Biochemist: The target is a 4Fe-4S dicluster domain-containing protein from the Terrabacteria group: MYYVTVDIDLCEACGDCVATCPNDAFVMSETDGKEHAEFVGDDDCIGCESCVAVCPTGALTLVEM

The starting antibody Fv, numbered sequentially along each chain, is: VH: QVQLVQSGAEVKKPGSSVKVSCKASGGTSRVLAISWVRQAPGQGLEWMGWIIPFFGATNYAQKFQGRVIITADESSNTAYMELNSLKSEDTAVYYCAKIKLALFFGGILNARERFEIWGQGTMVTVSS VL: DIVLTQTPLSLPVSLGDQASISCRSSQSLVSEYFGNQLHWYLQKPGQSPKLLIYKVSKRFSGVPDRFSGSGSGTDFTLKISRVEAEDLGVYFCSQDNDDGSGTFGAGTKLELK

The predicted pose of the binder on its target:
């Protein structure tokens, strides 16, 4: 099982991970007025690296459980 | 919202070439990933190829291999499709559309041809 | 290459009718990592195609719930529970291959009787 953590402080809200993910594992969200990506992949994430590779700040971390 | 805006209609003679542009604008996404699809009058949709310049990757449909060249300019967020040696059968509306991708272990890129966003289409007429 | 065969090619209806469109694939569309990669588009006259249903049964954003998709493997169906005037046009199924290529069905024209 896989999931992706998003470091909200590093996320620049570029939307690249949302637009790229073929399994629709991300949405754009807001916390305390700051726009950021949010992982919503649950069982849909396949553990590919596309979101990590396209993230310009390294805000995303893929985790295998 | 990301939008795809294509260059205008073209009238071409047989044996010539056409180059259609597709500019991605709006939204915050920086990764250009564009597929080209054409539709002859009254006919269905036909995939031509795609480009993902961030990963240096292209793919062409076998039917168009050797006649189509798909390129991109990342600085202007624009993809191009050039079709050479035009025939009357190439008369069609040419669409660009945004694609998705997965990157597998070992750097293996997998493009997904699910088109959520389409350009407006470019009519190319090939007539003598 | 994978061939998608749509039936019927033309579907005359009255407004308020149910409509059902079939898409049959020459090969199973089950992807190990992506599931069934079968999608449906609507193209209205003079417009670009628009995504309706993706991954067999998922409605794209803004698509009314009168549209539903079903099927698996090689046989897929798009249903419209009550046809409205805005639903008229040509419906295409498509698939996306694991090798990065995709194909489309020939289309089904939904038109008034």
């Amino acid at each position: 099982m896989y999931y992706v953590t998003v470091d909200i402080d590093l996320c620049e809200a570029c939307g690249d991970c949302v637009a790229t993910c073929p399994n629709d594992a991300f949405v754009m969200s807001e916390t305390d007025g700051k726009e950021h990506a949010e992982f919503v992949g649950d069982d849909d994430c396949i553990g590919c690296e596309s979101c990590v590779a396209v993230c310009p700040t390294g805000a995303l971390t893929l985790v295998e459980m | 919202q990301v939008q795809l805006v294509q260059s205008g209609a073209e009238v071409k003679k047989p044996g010539s070439s056409v180059k259609v542009s597709c500019k991605a604008s709006g939204g915050t996404s920086r990764v250009l990933a564009i597929s080209w699809v054409r539709q002859a009058p009254g006919q269905g949709l036909e995939w031509m190829g795609w480009i993902i310049p961030f990963f240096g990757a292209t793919n062409y449909a076998q039917k168009f291999q050797g006649r189509v060249i798909i390129t991109a300019d990342e600085s202007s967020n624009t993809a191009y499709m050039e079709l050479n040696s035009l025939k009357s059968e190439d008369t069609a509306v040419y669409y660009c559309a945004k694609i998705k991708l997965a990157l597998f272990f070992g750097g293996i890129l997998n493009a997904r041809e699910r088109f959520e966003i389409w350009g407006q289409g470019t009519m190319v007429t090939v007539s003598s | 290459d994978i061939v998608l065969t749509q039936t019927p090619l033309s579907l005359p209806v009255s407004l308020g009718d149910q409509a059902s469109i079939s898409c049959r694939s020459s090969q199973s569309l089950v992807s190990e990592y992506f599931g069934n990669q079968l999608h449906w588009y609507l193209q209205k006259p003079g417009q670009s195609p628009k995504l309706l249903i993706y991954k067999v049964s998922k409605r794209f954003s803004g698509v009314p719930d009168r549209f539903s998709g079903s099927g698996s493997g090689t046989d897929f169906t798009l249903k419209i529970s009550r046809v409205e005037a805005e639903d008229l046009g040509v419906y295409f199924c498509s698939q996306d291959n694991d090798d990065g290529s995709g194909t489309f069905g020939a289309g089904t024209k939904l038109e008034l009787k």

Structural biologist: All the structures and binding effects here are computed predictions, not measurements.

Biochemist: The first variant combines heavy Lys100 to Gln, heavy Leu103 to Trp and light Phe34 to Ser. On the target, the lysine pairs with Asp24, the leucine touches Glu49 and Ser50, and the phenylalanine meets Pro22 and Ile46. What happens?

Structural biologist: Predicted binding is reduced. No reliable binding arrangement emerges, and the mutations' effects cannot be separated.

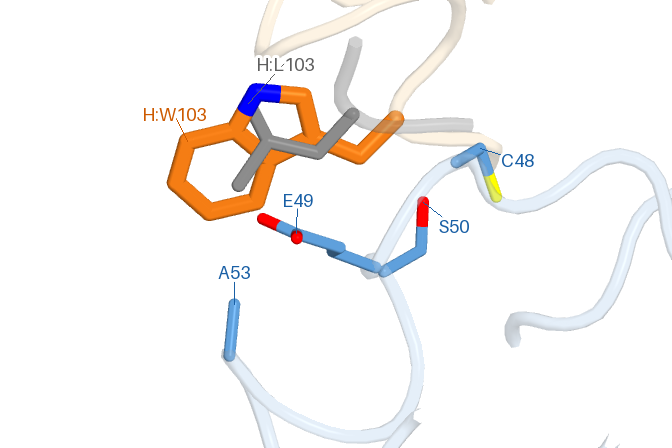
Heavy Leu103 to Trp near target Glu49 and Ser50, with the old side chain gray, the new orange and target residues blue. Here and below, any dashes link polar atoms that lie close in one sampled model; the text goes by what most predictions agree on, which may be fewer bonds.

Biochemist: What about heavy Leu101 to Asn? The leucine rests against target Thr20, and its backbone hydrogen-bonds to Thr20 and Ser50.

Structural biologist: Predicted binding is essentially unchanged, so the starting design stays. Asparagine loses those backbone bonds but still touches target Thr20 and forms another hydrogen bond to it, which may compensate.

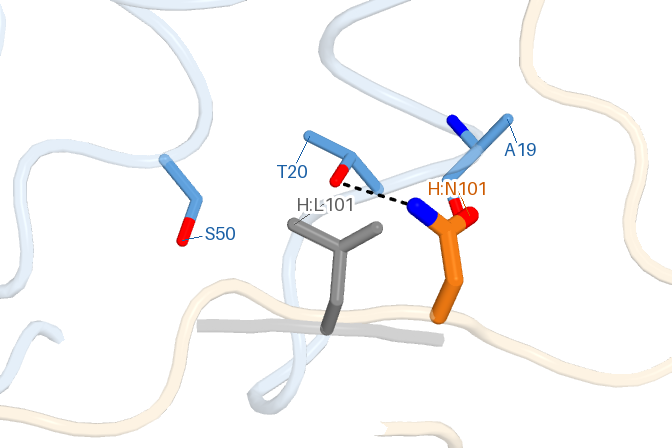
Heavy Leu101 to Asn beside target Ala19, Thr20 and Ser50.

Biochemist: And heavy Val31 to Ala, Ala102 to Val and Arg112 to Ala together? The originals touch target Val54, Cys48 and Pro22, respectively.

Structural biologist: Predicted affinity holds about level, and none is kept. Heavy Ala31 meets target Asp16, while heavy Val102 picks up the target Pro22 contact that position 112 loses, so gains may offset losses.

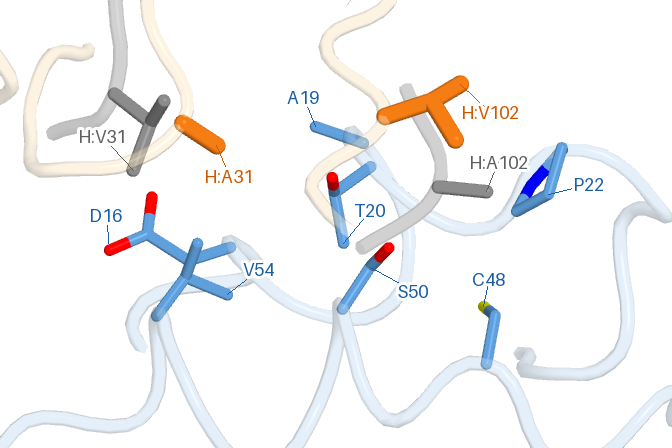
Heavy Val31 to Ala and Ala102 to Val, with target Asp16, Pro22, Cys48 and Val54.

Biochemist: Take heavy Phe54 to Leu, heavy Arg114 to His and light Phe34 to Lys. Heavy Phe54 grazes target Ala53, the arginine bonds to target Pro22 and Asp24, and light Phe34 covers target Pro22 and Ile46.

Structural biologist: Predicted affinity falls, and the antibody's placement becomes uncertain. Removing a salt bridge or putting charge against a nonpolar patch could each contribute.

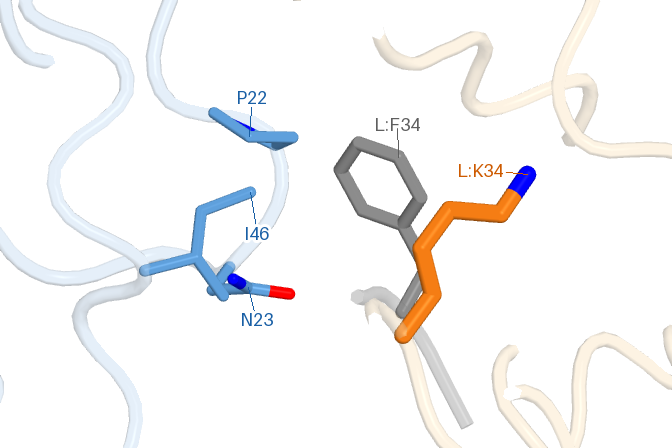
Light Phe34 to Lys near target Pro22, Asn23 and Ile46.

Biochemist: Heavy Phe55 also just brushes target Ala53. How does Phe55 to Tyr fare?

Structural biologist: It leaves predicted binding about the same and is set aside. Tyrosine makes no lasting target contact, suggesting a peripheral position.

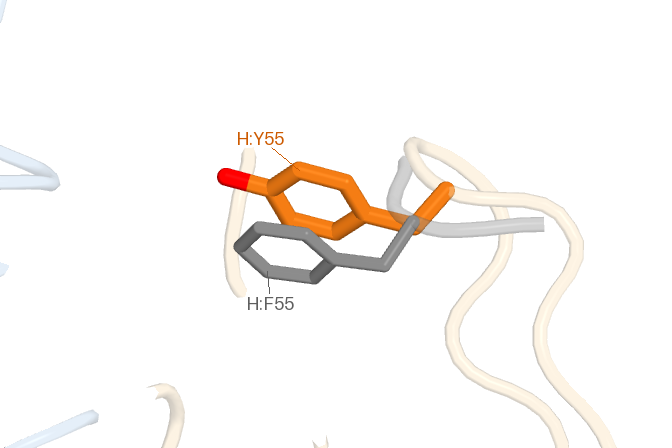
Heavy Phe55 to Tyr, with the old binder overlaid on the new pose and no target residue close enough to draw.

Biochemist: What of heavy Lys100 to Tyr alone? Besides pairing with target Asp24, this CDR-H3 lysine touches target Pro22 and hydrogen-bonds to the Ala19 backbone.

Structural biologist: Predicted binding is reduced. There is no trustworthy model of the new contacts, but a neutral ring cannot form the salt bridge, so positive charge probably matters here.

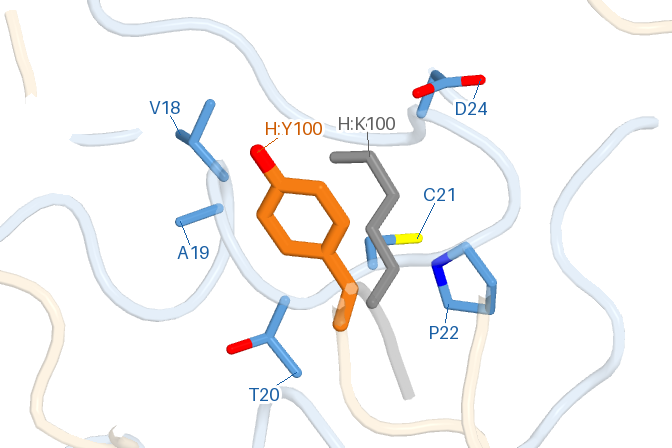
Heavy Lys100 to Tyr, overlaid on the earlier design's pose, near target Ala19, Pro22 and Asp24.

Biochemist: And heavy Leu101 to Phe, where the leucine lies against target Thr20?

Structural biologist: Predicted affinity rises, making this the running best. The backbone bonds persist, and the ring spans target Thr20, Ser50 and Val54. Its broader nonpolar face probably fills this surface better, even though light Lys55 loses its salt bridge to target Asp24.

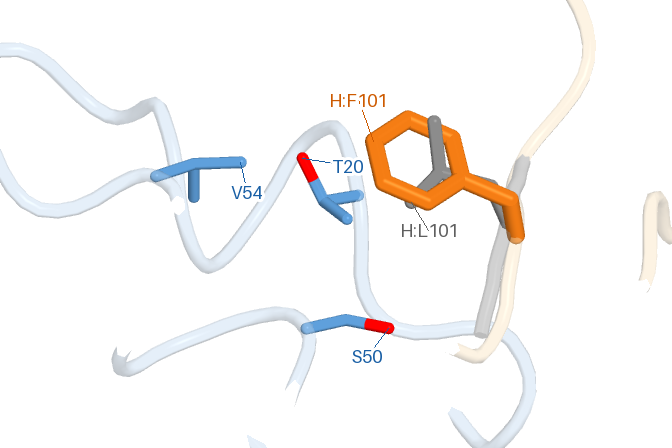
Heavy Leu101 to Phe beside target Thr20, Ser50 and Val54.

Biochemist: From there, what does heavy Phe101 to Val do, replacing the ring that spans those residues?

Structural biologist: Predicted affinity falls sharply. Valine keeps the backbone bonds but loses the packing against target Thr20, Ser50 and Val54. It is probably too short to reach, so hydrophobicity alone seems insufficient.

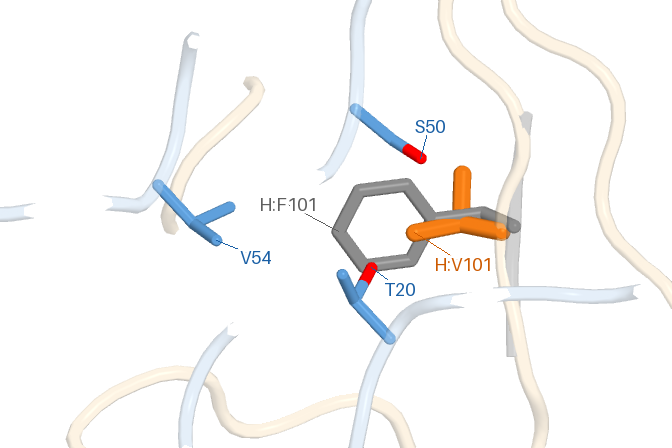
Heavy Phe101 to Val with target Thr20, Ser50 and Val54.

Biochemist: Suppose that ring changes by heavy Phe101 to Tyr, alongside heavy Leu103 to Ile and light Tyr54 to Asn. The leucine lies against target Glu49, and the light framework tyrosine skims target Asp24.

Structural biologist: That reduces predicted binding. Heavy Tyr101 no longer packs against target Ser50 or Val54, heavy Ile103 retains the backbone bonds, and light Asn54 has no stable contact. The added hydroxyl may suit the site poorly, but this variant doesn't isolate it.

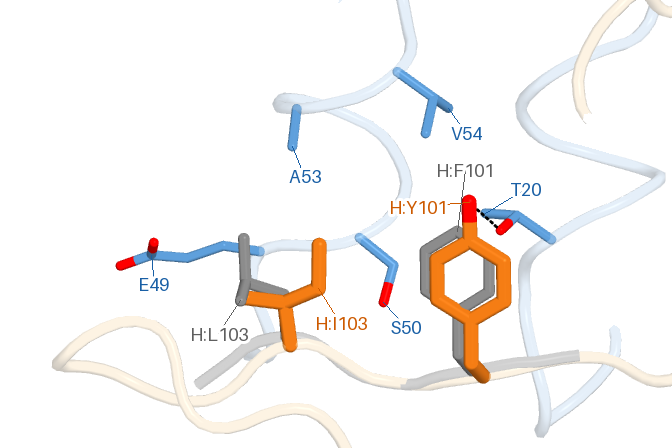
Heavy Phe101 to Tyr and Leu103 to Ile near target Thr20, Glu49, Ser50 and Val54.

Biochemist: How about heavy Thr28 to Ser, heavy Phe101 to Leu and light Leu29 to Val? Apart from the ring's contacts, the threonine hydrogen-bonds to the target Cys14 backbone, while light Leu29 makes no consistent contact.

Structural biologist: Predicted binding is reduced. Serine loses that hydrogen bond, and heavy Leu101 packs against target Thr20 alone. Undoing the earlier gain from phenylalanine probably explains at least some of the drop.

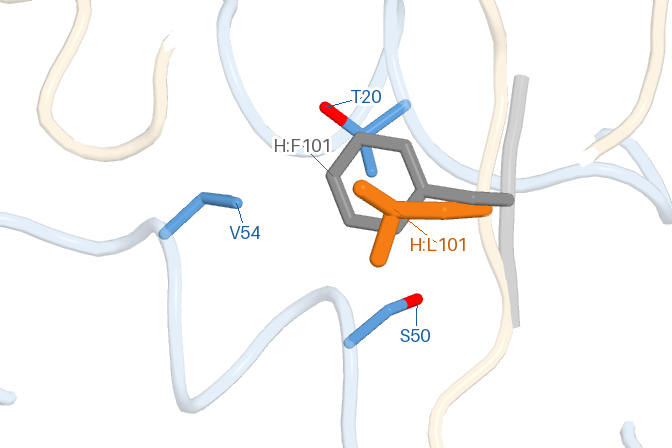
Heavy Phe101 to Leu beside target Thr20, Ser50 and Val54.

Biochemist: Heavy Ala102 sits against target Cys48. What does Ala102 to Val do by itself?

Structural biologist: There is a large fall in predicted affinity. Valine touches both target Cys48 and Pro22, so the contacts don't explain it. Crowding is possible, but would have to depend on context: this mutation is tolerated in the earlier combination, which has heavy Ala31, Leu101 and Ala112.

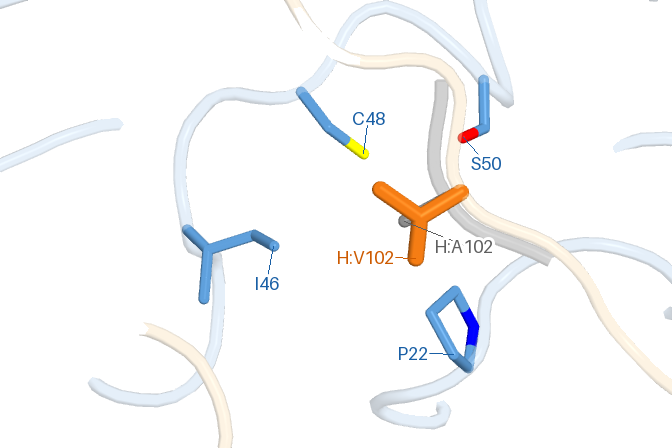
Heavy Ala102 to Val among target Pro22, Ile46, Cys48 and Ser50.

Biochemist: And heavy Phe55 to Ile, at that glancing contact with target Ala53?

Structural biologist: Predicted binding is effectively unchanged, and the running best stands. Like tyrosine, isoleucine has no persistent contact, so this position seems to contribute little.

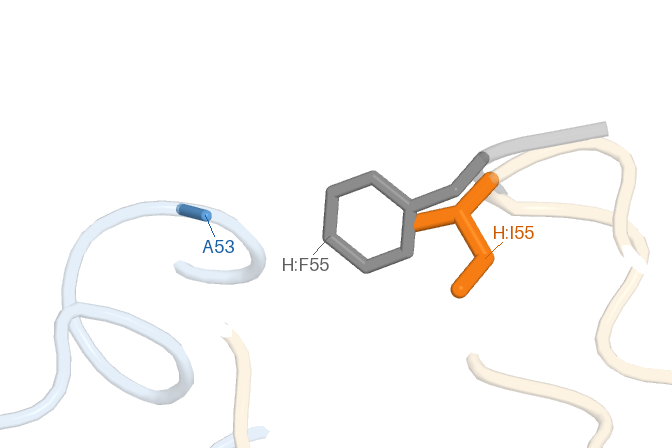
Heavy Phe55 to Ile near target Ala53.

Biochemist: What about heavy Arg114 to Ile? The arginine forms a salt bridge with target Asp24 and a hydrogen bond to the Pro22 backbone.

Structural biologist: Predicted affinity falls. Both interactions disappear, probably because a short nonpolar side chain offers neither the reach nor the charge for this acidic spot.

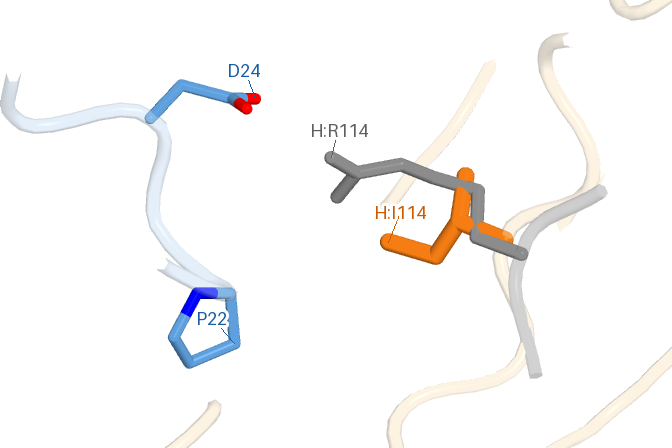
Heavy Arg114 to Ile with target Pro22 and Asp24.

Biochemist: Consider heavy Phe55 to Gly, heavy Phe101 to Lys and light Tyr54 to Phe. Heavy Phe101 covers target Thr20, Ser50 and Val54, while the others only graze target Ala53 and Asp24.

Structural biologist: Predicted binding is greatly reduced, with no dependable placement of the antibody. Trading the packed ring for a flexible, charged chain is a likely cause, though the other mutations may contribute.

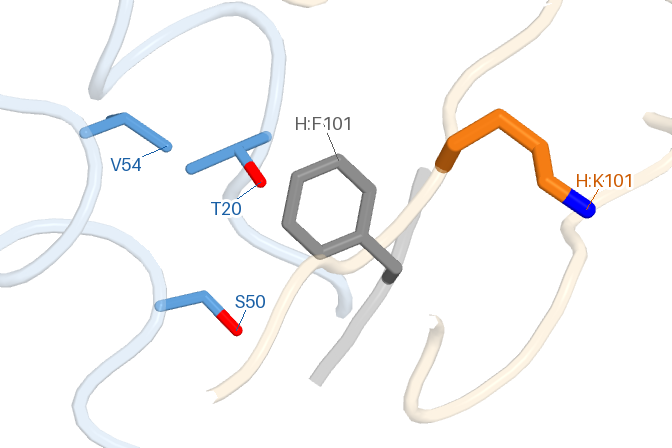
Heavy Phe101 to Lys near target Thr20, Ser50 and Val54.

Biochemist: What follows from heavy Arg30 to His, Phe54 to Leu and Lys100 to Arg? In the running best, the arginine's backbone bonds to target Asp16, the phenylalanine contacts target Ala53 and Val54, and the lysine runs along target Ala19 through Pro22 and pairs with Asp24.

Structural biologist: Predicted binding is improved, and all three join the running best. Heavy His30 keeps the backbone bond, while heavy Leu54 makes only faint contact. Heavy Arg100 retains the salt bridge and adds hydrogen bonds to the target Val18 and Cys21 backbones. Its guanidinium group can engage several acceptors at once, a plausible explanation, although the gain belongs to the whole set.

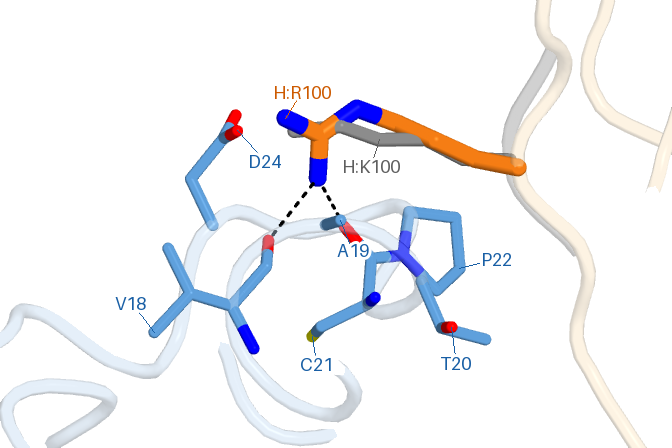
Heavy Lys100 to Arg beside target Val18, Cys21, Pro22 and Asp24.

Biochemist: And heavy Leu32 to His, heavy Phe105 to Lys and light Tyr33 to Glu? The leucine has no regular contact, the phenylalanine touches target Glu49, and the tyrosine meets target Ile46 and bonds through its backbone to target Asn23.

Structural biologist: Predicted affinity rises, so these are kept too. Heavy His32 hydrogen-bonds to target Asp16 and touches Val54, and heavy Lys98 gains a bond to the target Ala19 backbone. These gains may outweigh the losses: heavy Lys105 and Thr28 disengage, and light Glu33 hardly reaches the target. No single mutation can be credited.

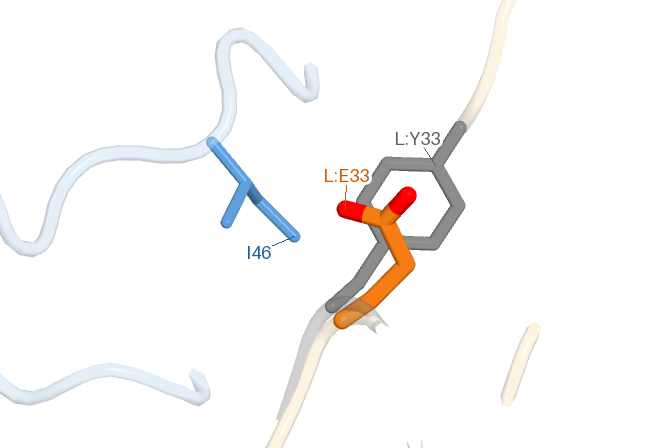
Light Tyr33 to Glu near target Ile46.

Biochemist: Which design is best overall?

Structural biologist: This last one, carrying heavy His30, His32, Leu54, Arg100, Phe101 and Lys105, plus light Glu33. Its predicted binding is greatly improved over the start, with moderate confidence in the modelled interface. Its sequence is: VH: QVQLVQSGAEVKKPGSSVKVSCKASGGTSHVHAISWVRQAPGQGLEWMGWIIPLFGATNYAQKFQGRVIITADESSNTAYMELNSLKSEDTAVYYCAKIRFALFKGGILNARERFEIWGQGTMVTVSS VL: DIVLTQTPLSLPVSLGDQASISCRSSQSLVSEEFGNQLHWYLQKPGQSPKLLIYKVSKRFSGVPDRFSGSGSGTDFTLKISRVEAEDLGVYFCSQDNDDGSGTFGAGTKLELK

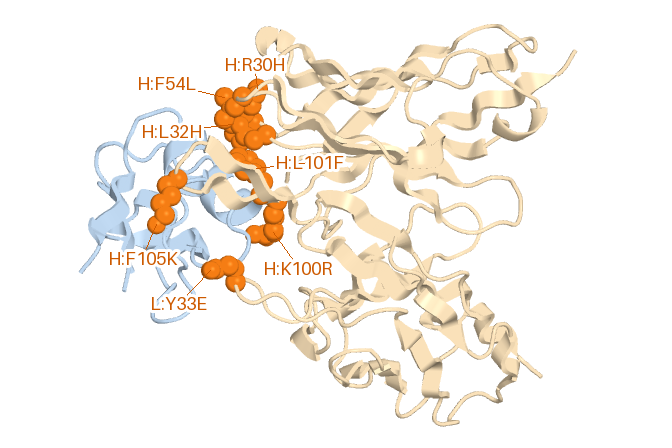
The final complex, with the target pale blue, the binder pale orange and side chains that differ from the start as orange spheres.

Biochemist: So what does this target want from a binder?

Structural biologist: The predictions favor an interface carried by CDR-H3. The clearest preference is phenylalanine at heavy 101, spread across target Thr20, Ser50 and Val54. They also favor long, positive side chains at heavy 100 and 114 beside target Asp24, and a small alanine at heavy 102 when Phe101 is present.

Other modelled contacts are not tested singly. Heavy Leu103 pairs its backbone with target Glu49, heavy Phe104 and light Phe34 place aromatic rings around target Ile46, and heavy Ser29, His30 and His32 hydrogen-bond to target Asp16.

The predictions argue against replacing heavy Phe101 with a smaller aliphatic residue, enlarging heavy Ala102 beside it, or removing the charge at heavy 100 or 114. Neither tyrosine nor isoleucine at heavy 55 offers a predicted gain.